The target is a 4'-phosphopantetheinyl transferase domain-containing protein from unclassified Bacillota.

Target sequence: MTEPQRVTIYSAAYDRSPGASHRLLRQAAQLYAPGLAEPALASGAHGKPYFPDAPQLQFSISHSGAYWLCAFSAAPVGLDVQQHRDCQKQALARRFFSPAEQAFLERTSHAPFFDLWCAKESYLKFTGEGLSGLETVCTVSPEGGFPSVPGVNLQLLPLFAGYSACLCTASPAEIRVQFL

Starting binder sequence: MKKEKKYSIEELRKLARKFMKDIKELFPDRTFSEEDLKILVKLFQEIGGVAPEKREIILKFFKEFFKEQ

Predicted complex (target, then binder):
Amino acid sequence: MTEPQRVTIYSAAYDRSPGASHRLLRQAAQLYAPGLAEPALASGAHGKPYFPDAPQLQFSISHSGAYWLCAFSAAPVGLDVQQHRDCQKQALARRFFSPAEQAFLERTSHAPFFDLWCAKESYLKFTGEGLSGLETVCTVSPEGGFPSVPGVNLQLLPLFAGYSACLCTASPAEIRVQFL
Amino acid sequence: MKKEKKYSIEELRKLARKFMKDIKELFPDRTFSEEDLKILVKLFQEIGGVAPEKREIILKFFKEFFKEQ
């Protein structure tokens, strides 16, 4: 069966106040599944939140800078958004990126650093792996294609100027974005 | 130069807090297991040239930072 995976992404302004992400998640979940009484929230082994009493309601949260995002689907999803910022890009790449990814960045003068960062992070959120998974996943194919990870679909999302975002799904996704 | 820098405990705590603030901006929606924090300690030491014997004190500072969250 090759039906596209349906994904709804909610976006909102994010003020970083205590509990803001949890309140936004509840608001988005109510819009996405309005007949569902507030399901209990739990954390996976590496901190990924999930609804144990509503397993058909899969989601992935990401926030950076001014924006909060949450992807919902009936199947597993991973989502990452990252504001472009100054940081120790070479040290981060040496620590967390594969040799192929480092070579890709060198060929491009490190221009797509945050696209690559988001691709890796969205994959780890899809699998539920911790930080050590950054060292093991490679998002550049042997032929030099990016983003590419065997067995999943990665889609870069050009949602906001000055940000990178990526969605990871098991199969190509039909994406709908809604603003709160 | 491969010479390790010497920091007072107060200097090291200040640097660790600054580093962890940057990490929270790069991983804003993650919780970090103890194993994840150990990975971050290695990155911190590589960037700052901090001696290996300081690893446990740095890990303590990182744990304190997350308890304040």
């Amino acid at each position: 069966m090759t039906e596209p995976q349906r994904v709804t992404i909610y976006s909102a302004a994010y003020d970083r106040s205590p509990g803001a992400s949890h309140r936004l998640l509840r608001q988005a979940a109510q819009l996405y599944a309005p007949g569902l009484a507030e399901p209990a929230l739990a954390s996976g082994a590496h901190g990924k939140p999930y609804f144990p009493d509503a397993p058909q309601l899969q989601f992935s949260i990401s926030h950076s800078g001014a924006y909060w995002l949450c992807a919902f689907s009936a199947a597993p999803v991973g989502l990452d958004v990252q504001q472009h910022r100054d940081c120790q890009k070479q040290a981060l790449a040496r620590r967390f990126f594969s040799p192929a990814e480092q070579a890709f960045l060198e060929r491009t003068s490190h221009a797509p650093f945050f696209d690559l960062w988001c691709a890796k992070e969205s994959y780890l959120k899809f699998t539920g792996e911790g930080l050590s998974g950054l060292e093991t996943v490679c998002t550049v194919s042997p032929e030099g294609g990016f983003p590419s990870v065997p067995g999943v679909n990665l889609q870069l999302l050009p949602l906001f100027a000055g940000y990178s975002a990526c969605l990871c799904t098991a199969s190509p996704a039909e994406i709908r974005v809604q603003f709160l | 130069m491969k010479k390790e820098k010497k920091y007072s405990i107060e200097e090291l705590r200040k640097l660790a807090r600054k580093f962890m603030k940057d990490i929270k901006e790069l991983f804003p929606d993650r919780t970090f297991s103890e194993e994840d924090l150990k990975i971050l300690v290695k990155l911190f030491q590589e960037i700052g040239g901090v001696a290996p014997e300081k690893r446990e004190i740095i890990l303590k500072f990182f744990k304190e930072f997350f308890k304040e969250q």

All structures here are computed, and the effect of each replacement is inferred from a predicted interface rather than measured.

## Step 1: positions 27 and 55

The binder replacements are phenylalanine 27 to methionine and arginine 55 to alanine. Phe27, in the loop after helix 1, rests against the target's Trp117, Glu121, Leu131 and Leu134, while Arg55 has no lasting target contact. Predicted binding improves relative to the starting design, and this variant becomes the working design.

Met27 retains Trp117 and Leu131, and Ala55 remains unengaged. The binder's Lys42 and Glu46 now reach the target's Arg95, although some polar contacts from helix 1 lapse. Flexible methionine may let the binder settle differently, but neither replacement is tested alone.

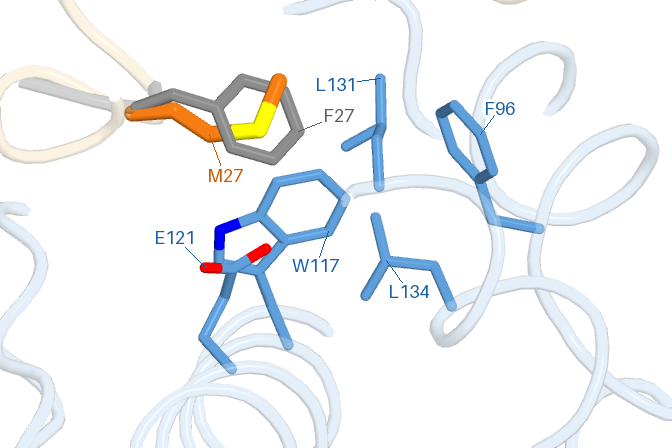
Phenylalanine 27 to methionine, with the old side chain gray, the new one orange and target residues Phe96, Trp117, Glu121, Leu131 and Leu134 blue. Each close-up shows one of several predicted models, with close polar atoms joined by dashes; the description keeps to bonds found in a majority of the models.

## Step 2: positions 25 and 47

Binder glutamate 25 changes to aspartate and isoleucine 47 to asparagine. Glu25, on helix 1, forms salt bridges with the target's Arg16 and Arg85; Ile47, on helix 2, touches its Gln88 and Ala91. The pair would seem to leave predicted affinity much lower, and the working design stands.

Asp25 keeps Arg85 but loses Arg16, and Asn47 trades packing for a hydrogen bond to Gln88. Shorter reach and lost nonpolar surface may both contribute.

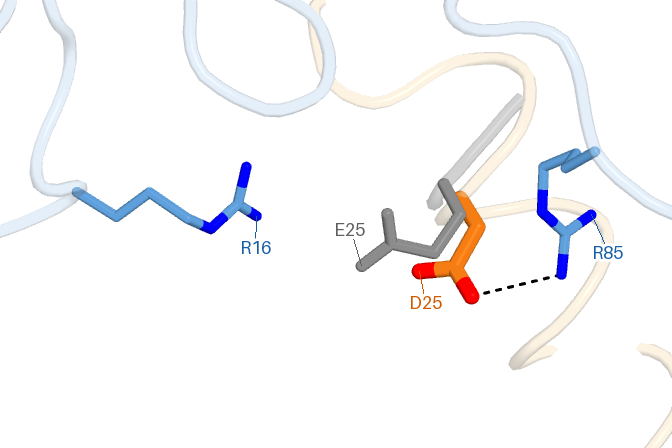
Glutamate 25 to aspartate, with target Arg16 and Arg85.

## Step 3: positions 26 and 36

Binder leucine 26 changes to serine and aspartate 36 to tyrosine. Leu26, on helix 1, nestles against the target's Leu92 and Trp117. Asp36, on helix 2, touches the target's Leu131 and hydrogen bonds to its backbone. With these replacements, the complex is expected to be far less stable, and both are discarded.

No reliable binding arrangement emerges, so new contacts cannot be assigned. Serine plausibly leaves a hydrophobic site underfilled, while tyrosine removes a carboxylate suited to accepting a backbone hydrogen bond.

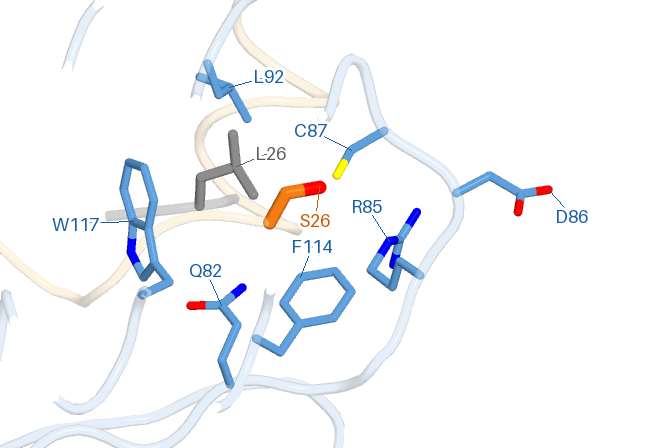
Leucine 26 to serine, with target residues including Leu92, Phe114 and Trp117.

## Step 4: positions 29 and 39

Binder aspartate 29 changes to serine and isoleucine 39 to glutamate. Asp29, in the loop, hydrogen bonds to the target's Ser62 and His63 and pairs with its Lys125, despite the like-charged Asp80 nearby. Ile39, on helix 2, contacts target Phe96, Leu131 and Ser132. Modelled binding worsens sharply, and neither replacement is kept.

Ser29 only grazes the target. Glu39 gains a salt bridge to Arg95 but abandons the hydrophobic patch and approaches the negative Glu135. The new ion pair apparently cannot offset these losses.

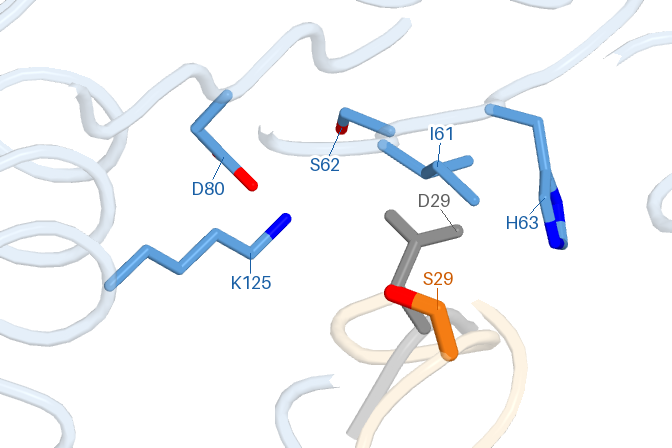
Aspartate 29 to serine, with target Ile61, Ser62, His63, Asp80 and Lys125.

## Step 5: positions 26 and 32

Binder leucine 26 changes to arginine and phenylalanine 32 to leucine. Leu26 contacts the target's Leu92 and Trp117, and the loop residue Phe32 leans on its Leu131. The predicted complex seems much more loosely bound, so the working design is unchanged.

Arg26 hydrogen bonds to target Gln82 in place of the hydrophobic contacts, and the smaller Leu32 has no steady partner. The binder's Met27 also loses Trp117, and Asp29 loses hydrogen bonds. Poorer nonpolar packing probably loosens the loop.

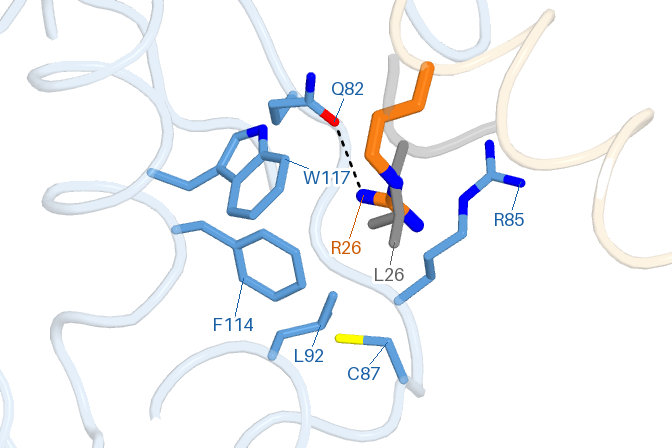
Leucine 26 to arginine, with target residues including Gln82, Leu92 and Trp117.

## Step 6: positions 29 and 30

Binder aspartate 29 changes to lysine and arginine 30 to leucine. Asp29 engages the target's Ser62, His63 and Lys125. Its loop neighbour Arg30 forms a salt bridge with target Glu121, hydrogen bonds to the Glu129 backbone and touches Leu131. Computed binding moves steeply downward, and the pair is dropped.

The binder's placement is too uncertain to interpret. Lysine could repel Lys125, and leucine cannot supply arginine's charge or side-chain hydrogen bonds.

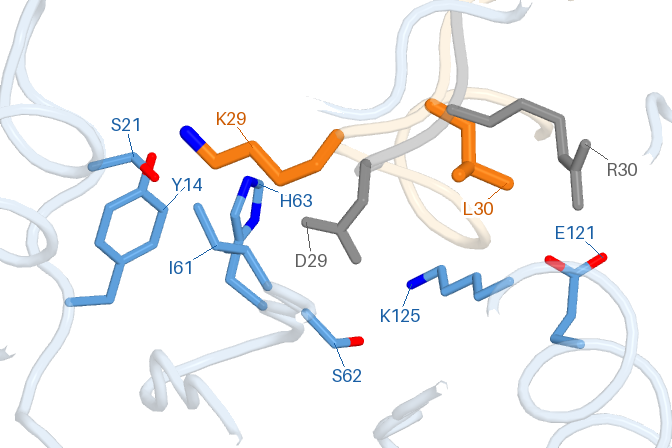
Aspartate 29 to lysine and arginine 30 to leucine, laid onto the earlier design's pose, with target residues including His63, Glu121 and Lys125.

## Step 7: positions 22, 31 and 48

The binder replacements are aspartate 22 to methionine, threonine 31 to valine and glycine 48 to tyrosine. Asp22, on helix 1, only brushes the target's Arg85, and the loop residue Thr31 skims its His46 and Gly47. Gly48 has no stable target contact. Predicted binding improves relative to the working design, and all three are carried forward.

Met22 lies against target Cys87 and Gln88, Val31 settles on Gly47, and the binder's Leu43 gains Leu92. Tyr48 stays unengaged. Turning marginal polar contacts into nonpolar packing is a plausible explanation, although the contributions cannot be separated.

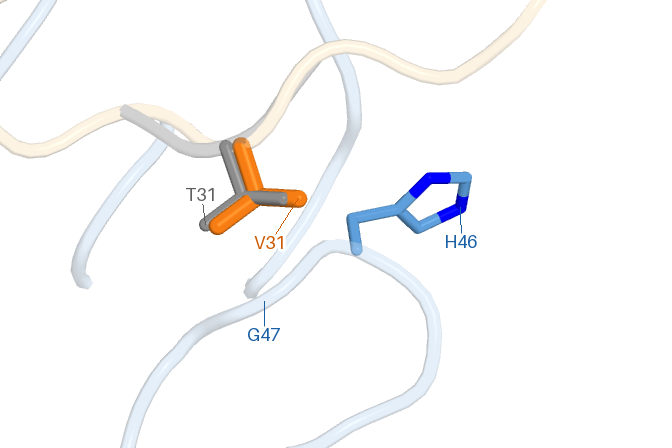
Threonine 31 to valine, with target His46 and Gly47.

## Step 8: positions 26 and 46

Binder leucine 26 changes to phenylalanine and glutamate 46 to methionine. Leu26 now contacts the target's Cys87, Leu92 and Trp117, with a backbone hydrogen bond to Trp117. Glu46, on helix 2, pairs with target Arg95. Predicted affinity appears to end up far lower, and the working design is retained.

Phe26 extends to target Gln82, Phe113 and Phe114 but loses the hydrogen bond, and the binder's Met22 leaves Cys87 and Gln88. Met46 touches Ala91, Arg94 and Arg95 without a salt bridge. The ring may gain its contacts by displacing helix 1.

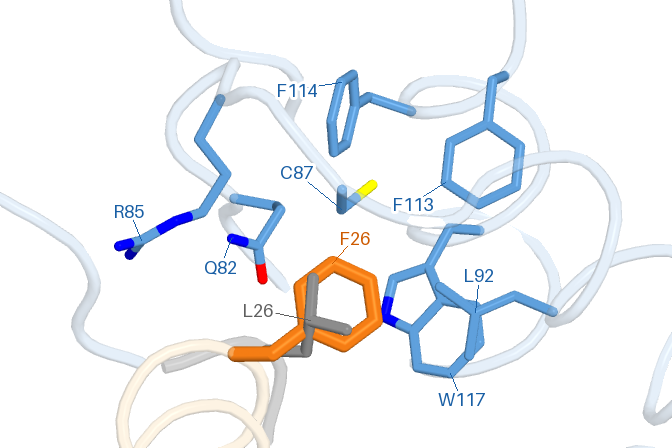
Leucine 26 to phenylalanine, with target residues including Leu92, Phe113, Phe114 and Trp117.

## Step 9: positions 26, 39 and 46

Binder leucine 26 changes to arginine, isoleucine 39 to tyrosine and glutamate 46 to methionine. The original residues contact, respectively, the target's Leu92 and Trp117 site, its Phe96 and Leu131 patch, and its Arg95. The resulting complex is expected to be much less stable, and none is adopted.

The prediction offers no dependable arrangement. Charge in a hydrophobic site, crowding by tyrosine and a lost salt bridge are all possible causes.

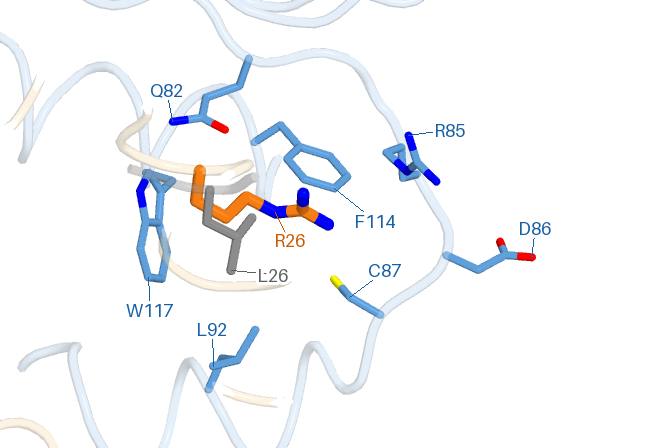
Leucine 26 to arginine, with target residues including Cys87, Leu92 and Trp117.

## Step 10: positions 26, 28 and 30

Binder leucine 26 changes to phenylalanine, proline 28 to isoleucine and arginine 30 to isoleucine. Leu26 sits by the target's Leu92 and Trp117, the loop residue Pro28 touches His63, and Arg30 engages Glu121, Glu129 and Leu131. Modelled binding worsens greatly, and the variant is set aside.

Ile28 preserves the His63 contact, but Ile30 merely brushes target His46. Phe26 again reaches Phe114 while the binder's Met22 loses Cys87 and Gln88. This recurrence suggests that the ring crowds helix 1, here compounded by losing the arginine's polar anchors.

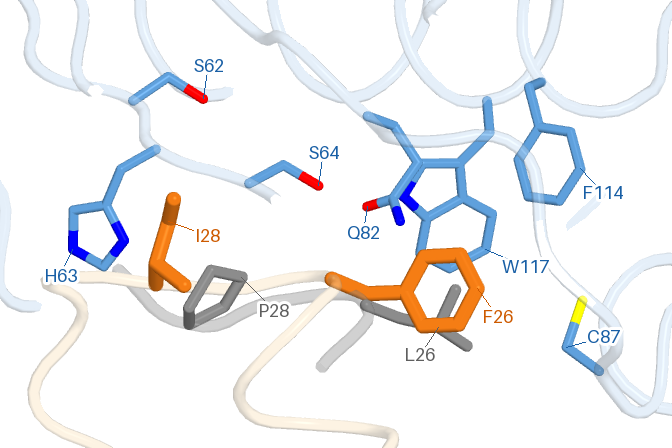
Leucine 26 to phenylalanine and proline 28 to isoleucine, with target residues including His63, Phe114 and Trp117.

## Step 11: positions 19 and 36

Binder phenylalanine 19 changes to valine and aspartate 36 to glutamate. Phe19, on helix 1, has no persistent target contact, while Asp36 touches the target's Leu131 and hydrogen bonds to its backbone. The predicted complex seems more tightly bound, and this variant becomes the working design.

Val19 remains unengaged, and Glu36 preserves both Leu131 interactions. Elsewhere, the binder's Met22 gains target Leu92, Leu26 gains a backbone hydrogen bond to Gln82, and Glu46 reaches Ala91, while salt bridges to Lys125 and Arg95 lapse. These exchanges do not clearly explain the gain.

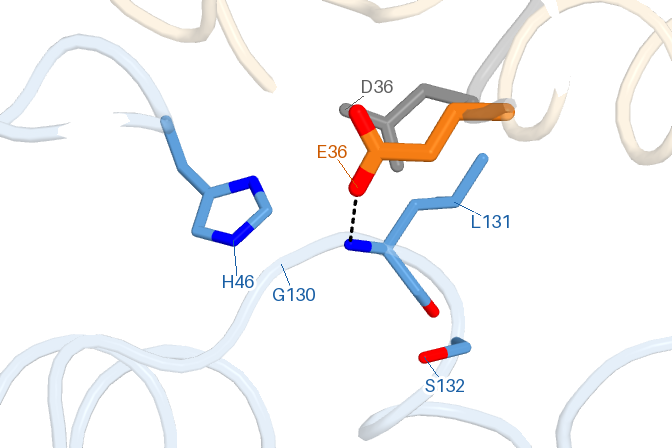
Aspartate 36 to glutamate, with target His46, Gly130, Leu131 and Ser132.

## Step 12: positions 25 and 43

Binder glutamate 25 changes to serine and leucine 43 to lysine. Glu25 pairs with the target's Arg85, and Leu43, on helix 2, lies against its Ala91, Leu92 and Arg95. Computed binding moves far downward, leaving the working design in place.

The binder shifts on the target. Ser25 offers only a backbone hydrogen bond to Arg85, Lys43 pairs with target Glu135, and the binder's Met27 loses Glu121 and Leu131. Lysine may be poorly accommodated beside the positive Arg95, favouring a different placement.

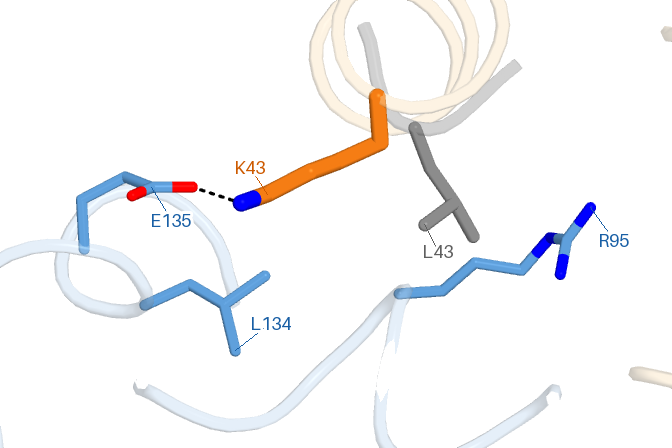
Leucine 43 to lysine, with the old binder laid onto the new pose and target Arg95, Leu134 and Glu135.

## Step 13: positions 36 and 46

Binder glutamate 36 and glutamate 46 each change to tyrosine. Glu36 hydrogen bonds to the target's Leu131 backbone, while Glu46 now touches Ala91 and forms a salt bridge with Arg94. Predicted binding weakens greatly relative to the working design, and both are rejected.

Tyr36 contacts target Phe96 and Leu131 without the backbone bond, and Tyr46 replaces the salt bridge with a hydrogen bond. The binder's Val31 also loses His46 and Gly47. Aromatic surface appears to be a poor substitute for these carboxylates.

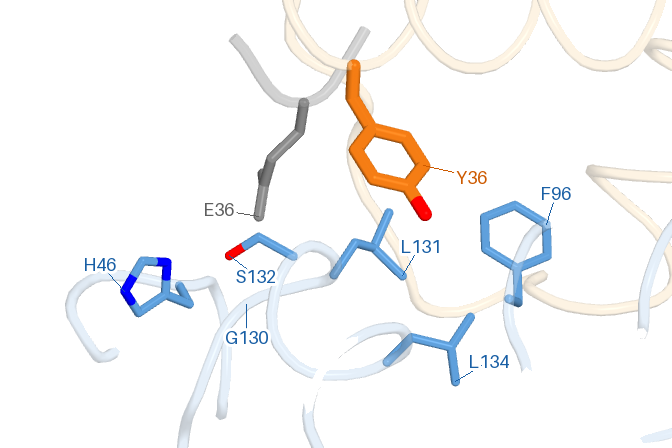
Glutamate 36 to tyrosine, with target residues including Phe96 and Leu131.

## Step 14: positions 29 and 40

Binder aspartate 29 changes to leucine and leucine 40 to tyrosine. Asp29 hydrogen bonds to the target's His63, and Leu40, on helix 2, touches its Leu131. The pair seems to leave predicted affinity much lower and is not retained.

Leu29 makes only packing contacts, with target Ile61 and His63, while Tyr40 adds Phe96. The binder's Val31 loses its backbone bond to His46, and Phe32 leaves Leu131. A missing polar anchor and added bulk may together unseat the loop.

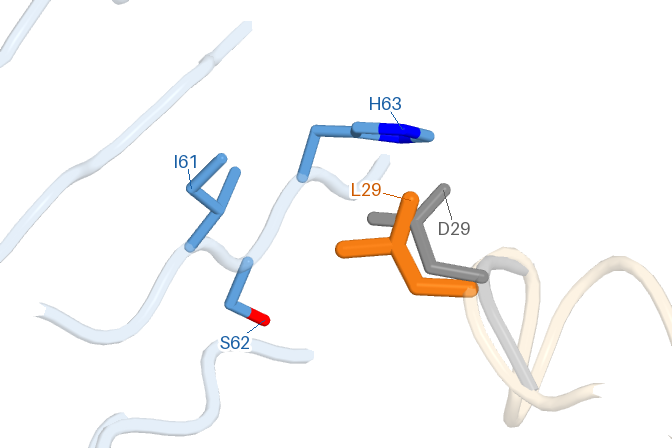
Aspartate 29 to leucine, with target Ile61, Ser62 and His63.

## Step 15: positions 26 and 32

Binder leucine 26 changes to threonine and phenylalanine 32 to leucine. Leu26 contacts the target's Leu92 and Trp117, with a backbone hydrogen bond to Gln82, and Phe32 rests on Leu131. The complex is expected to be far less stable, so the working design stands.

No trustworthy placement is obtained. Both side chains shrink, probably leaving hydrophobic surface uncovered, and threonine is also less favourable in a helix.

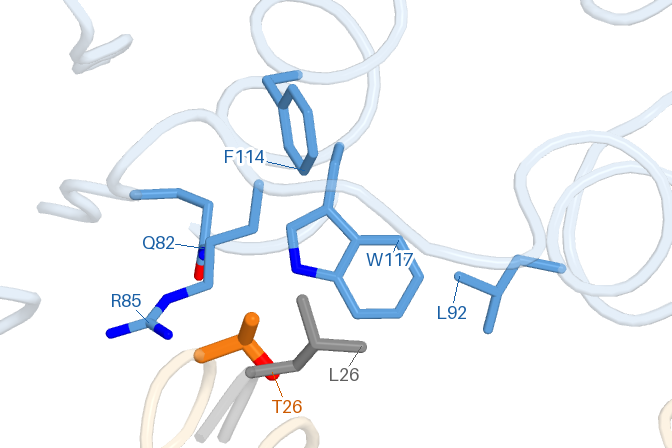
Leucine 26 to threonine, with target Gln82, Arg85, Leu92, Phe114 and Trp117.

## Step 16: positions 25, 26 and 42

Binder glutamate 25 changes to glycine, leucine 26 to tyrosine and lysine 42 to leucine. Glu25 pairs with the target's Arg85, Leu26 contacts Leu92 and Trp117, and Lys42, on helix 2, lies against the like-charged Arg95. Modelled binding worsens substantially, and the replacements are discarded.

Gly25 has only a backbone hydrogen bond to Arg85. Tyr26 reaches Phe114 but leaves Leu92, and the binder's Met22 loses Cys87. Leu42 keeps the Arg95 contact without the repulsion, but any benefit is apparently outweighed by the helix 1 changes.

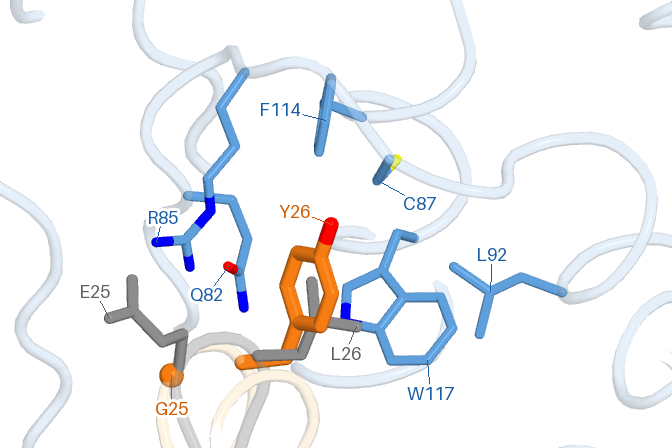
Leucine 26 to tyrosine and glutamate 25 to glycine, with target residues including Arg85, Leu92, Phe114 and Trp117.

## The final design and the target's preferences

The best design is that of step 11, which also carries the replacements from steps 1 and 7. Its interface is confidently modelled, and its predicted binding is far better than that of the starting design.

Final binder sequence: MKKEKKYSIEELRKLARKVMKMIKELMPDRVFSEEELKILVKLFQEIYGVAPEKAEIILKFFKEFFKEQ

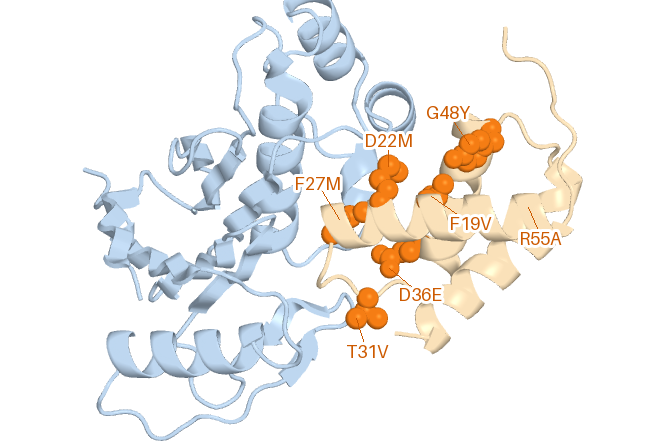
The whole final complex, with the target pale blue, the binder pale orange and side chains that differ from the start as orange spheres.

Because every step combines replacements, preferences at single positions remain inferences. The predictions favour a hydrophobic core of well-fitted side chains. Binder Leu26 sits against target Leu92 and Trp117, flanked by Met22 at Cys87, Gln88 and Leu92, and Met27 at Trp117 and Leu131. Every variant that makes position 26 smaller, charged or aromatic fares much worse. Binder Phe32, Ile39 and Leu40 cover target Leu131, while Leu43 and Ile47 lie by Ala91.

Around this core, the predictions favour specific polar partners: binder Glu25 for target Arg85, Asp29 for His63, Arg30 for Glu121 and the Glu129 backbone, a carboxylate at 36 for the Leu131 backbone, and Glu46 for Arg94 or Arg95. Marginal contacts, as at binder positions 22 and 31, appear to suit nonpolar side chains. The predictions disfavour placing charge in the hydrophobic sites, trading polar anchors for nonpolar surface, and introducing aromatic rings that gain contacts at their neighbours' expense.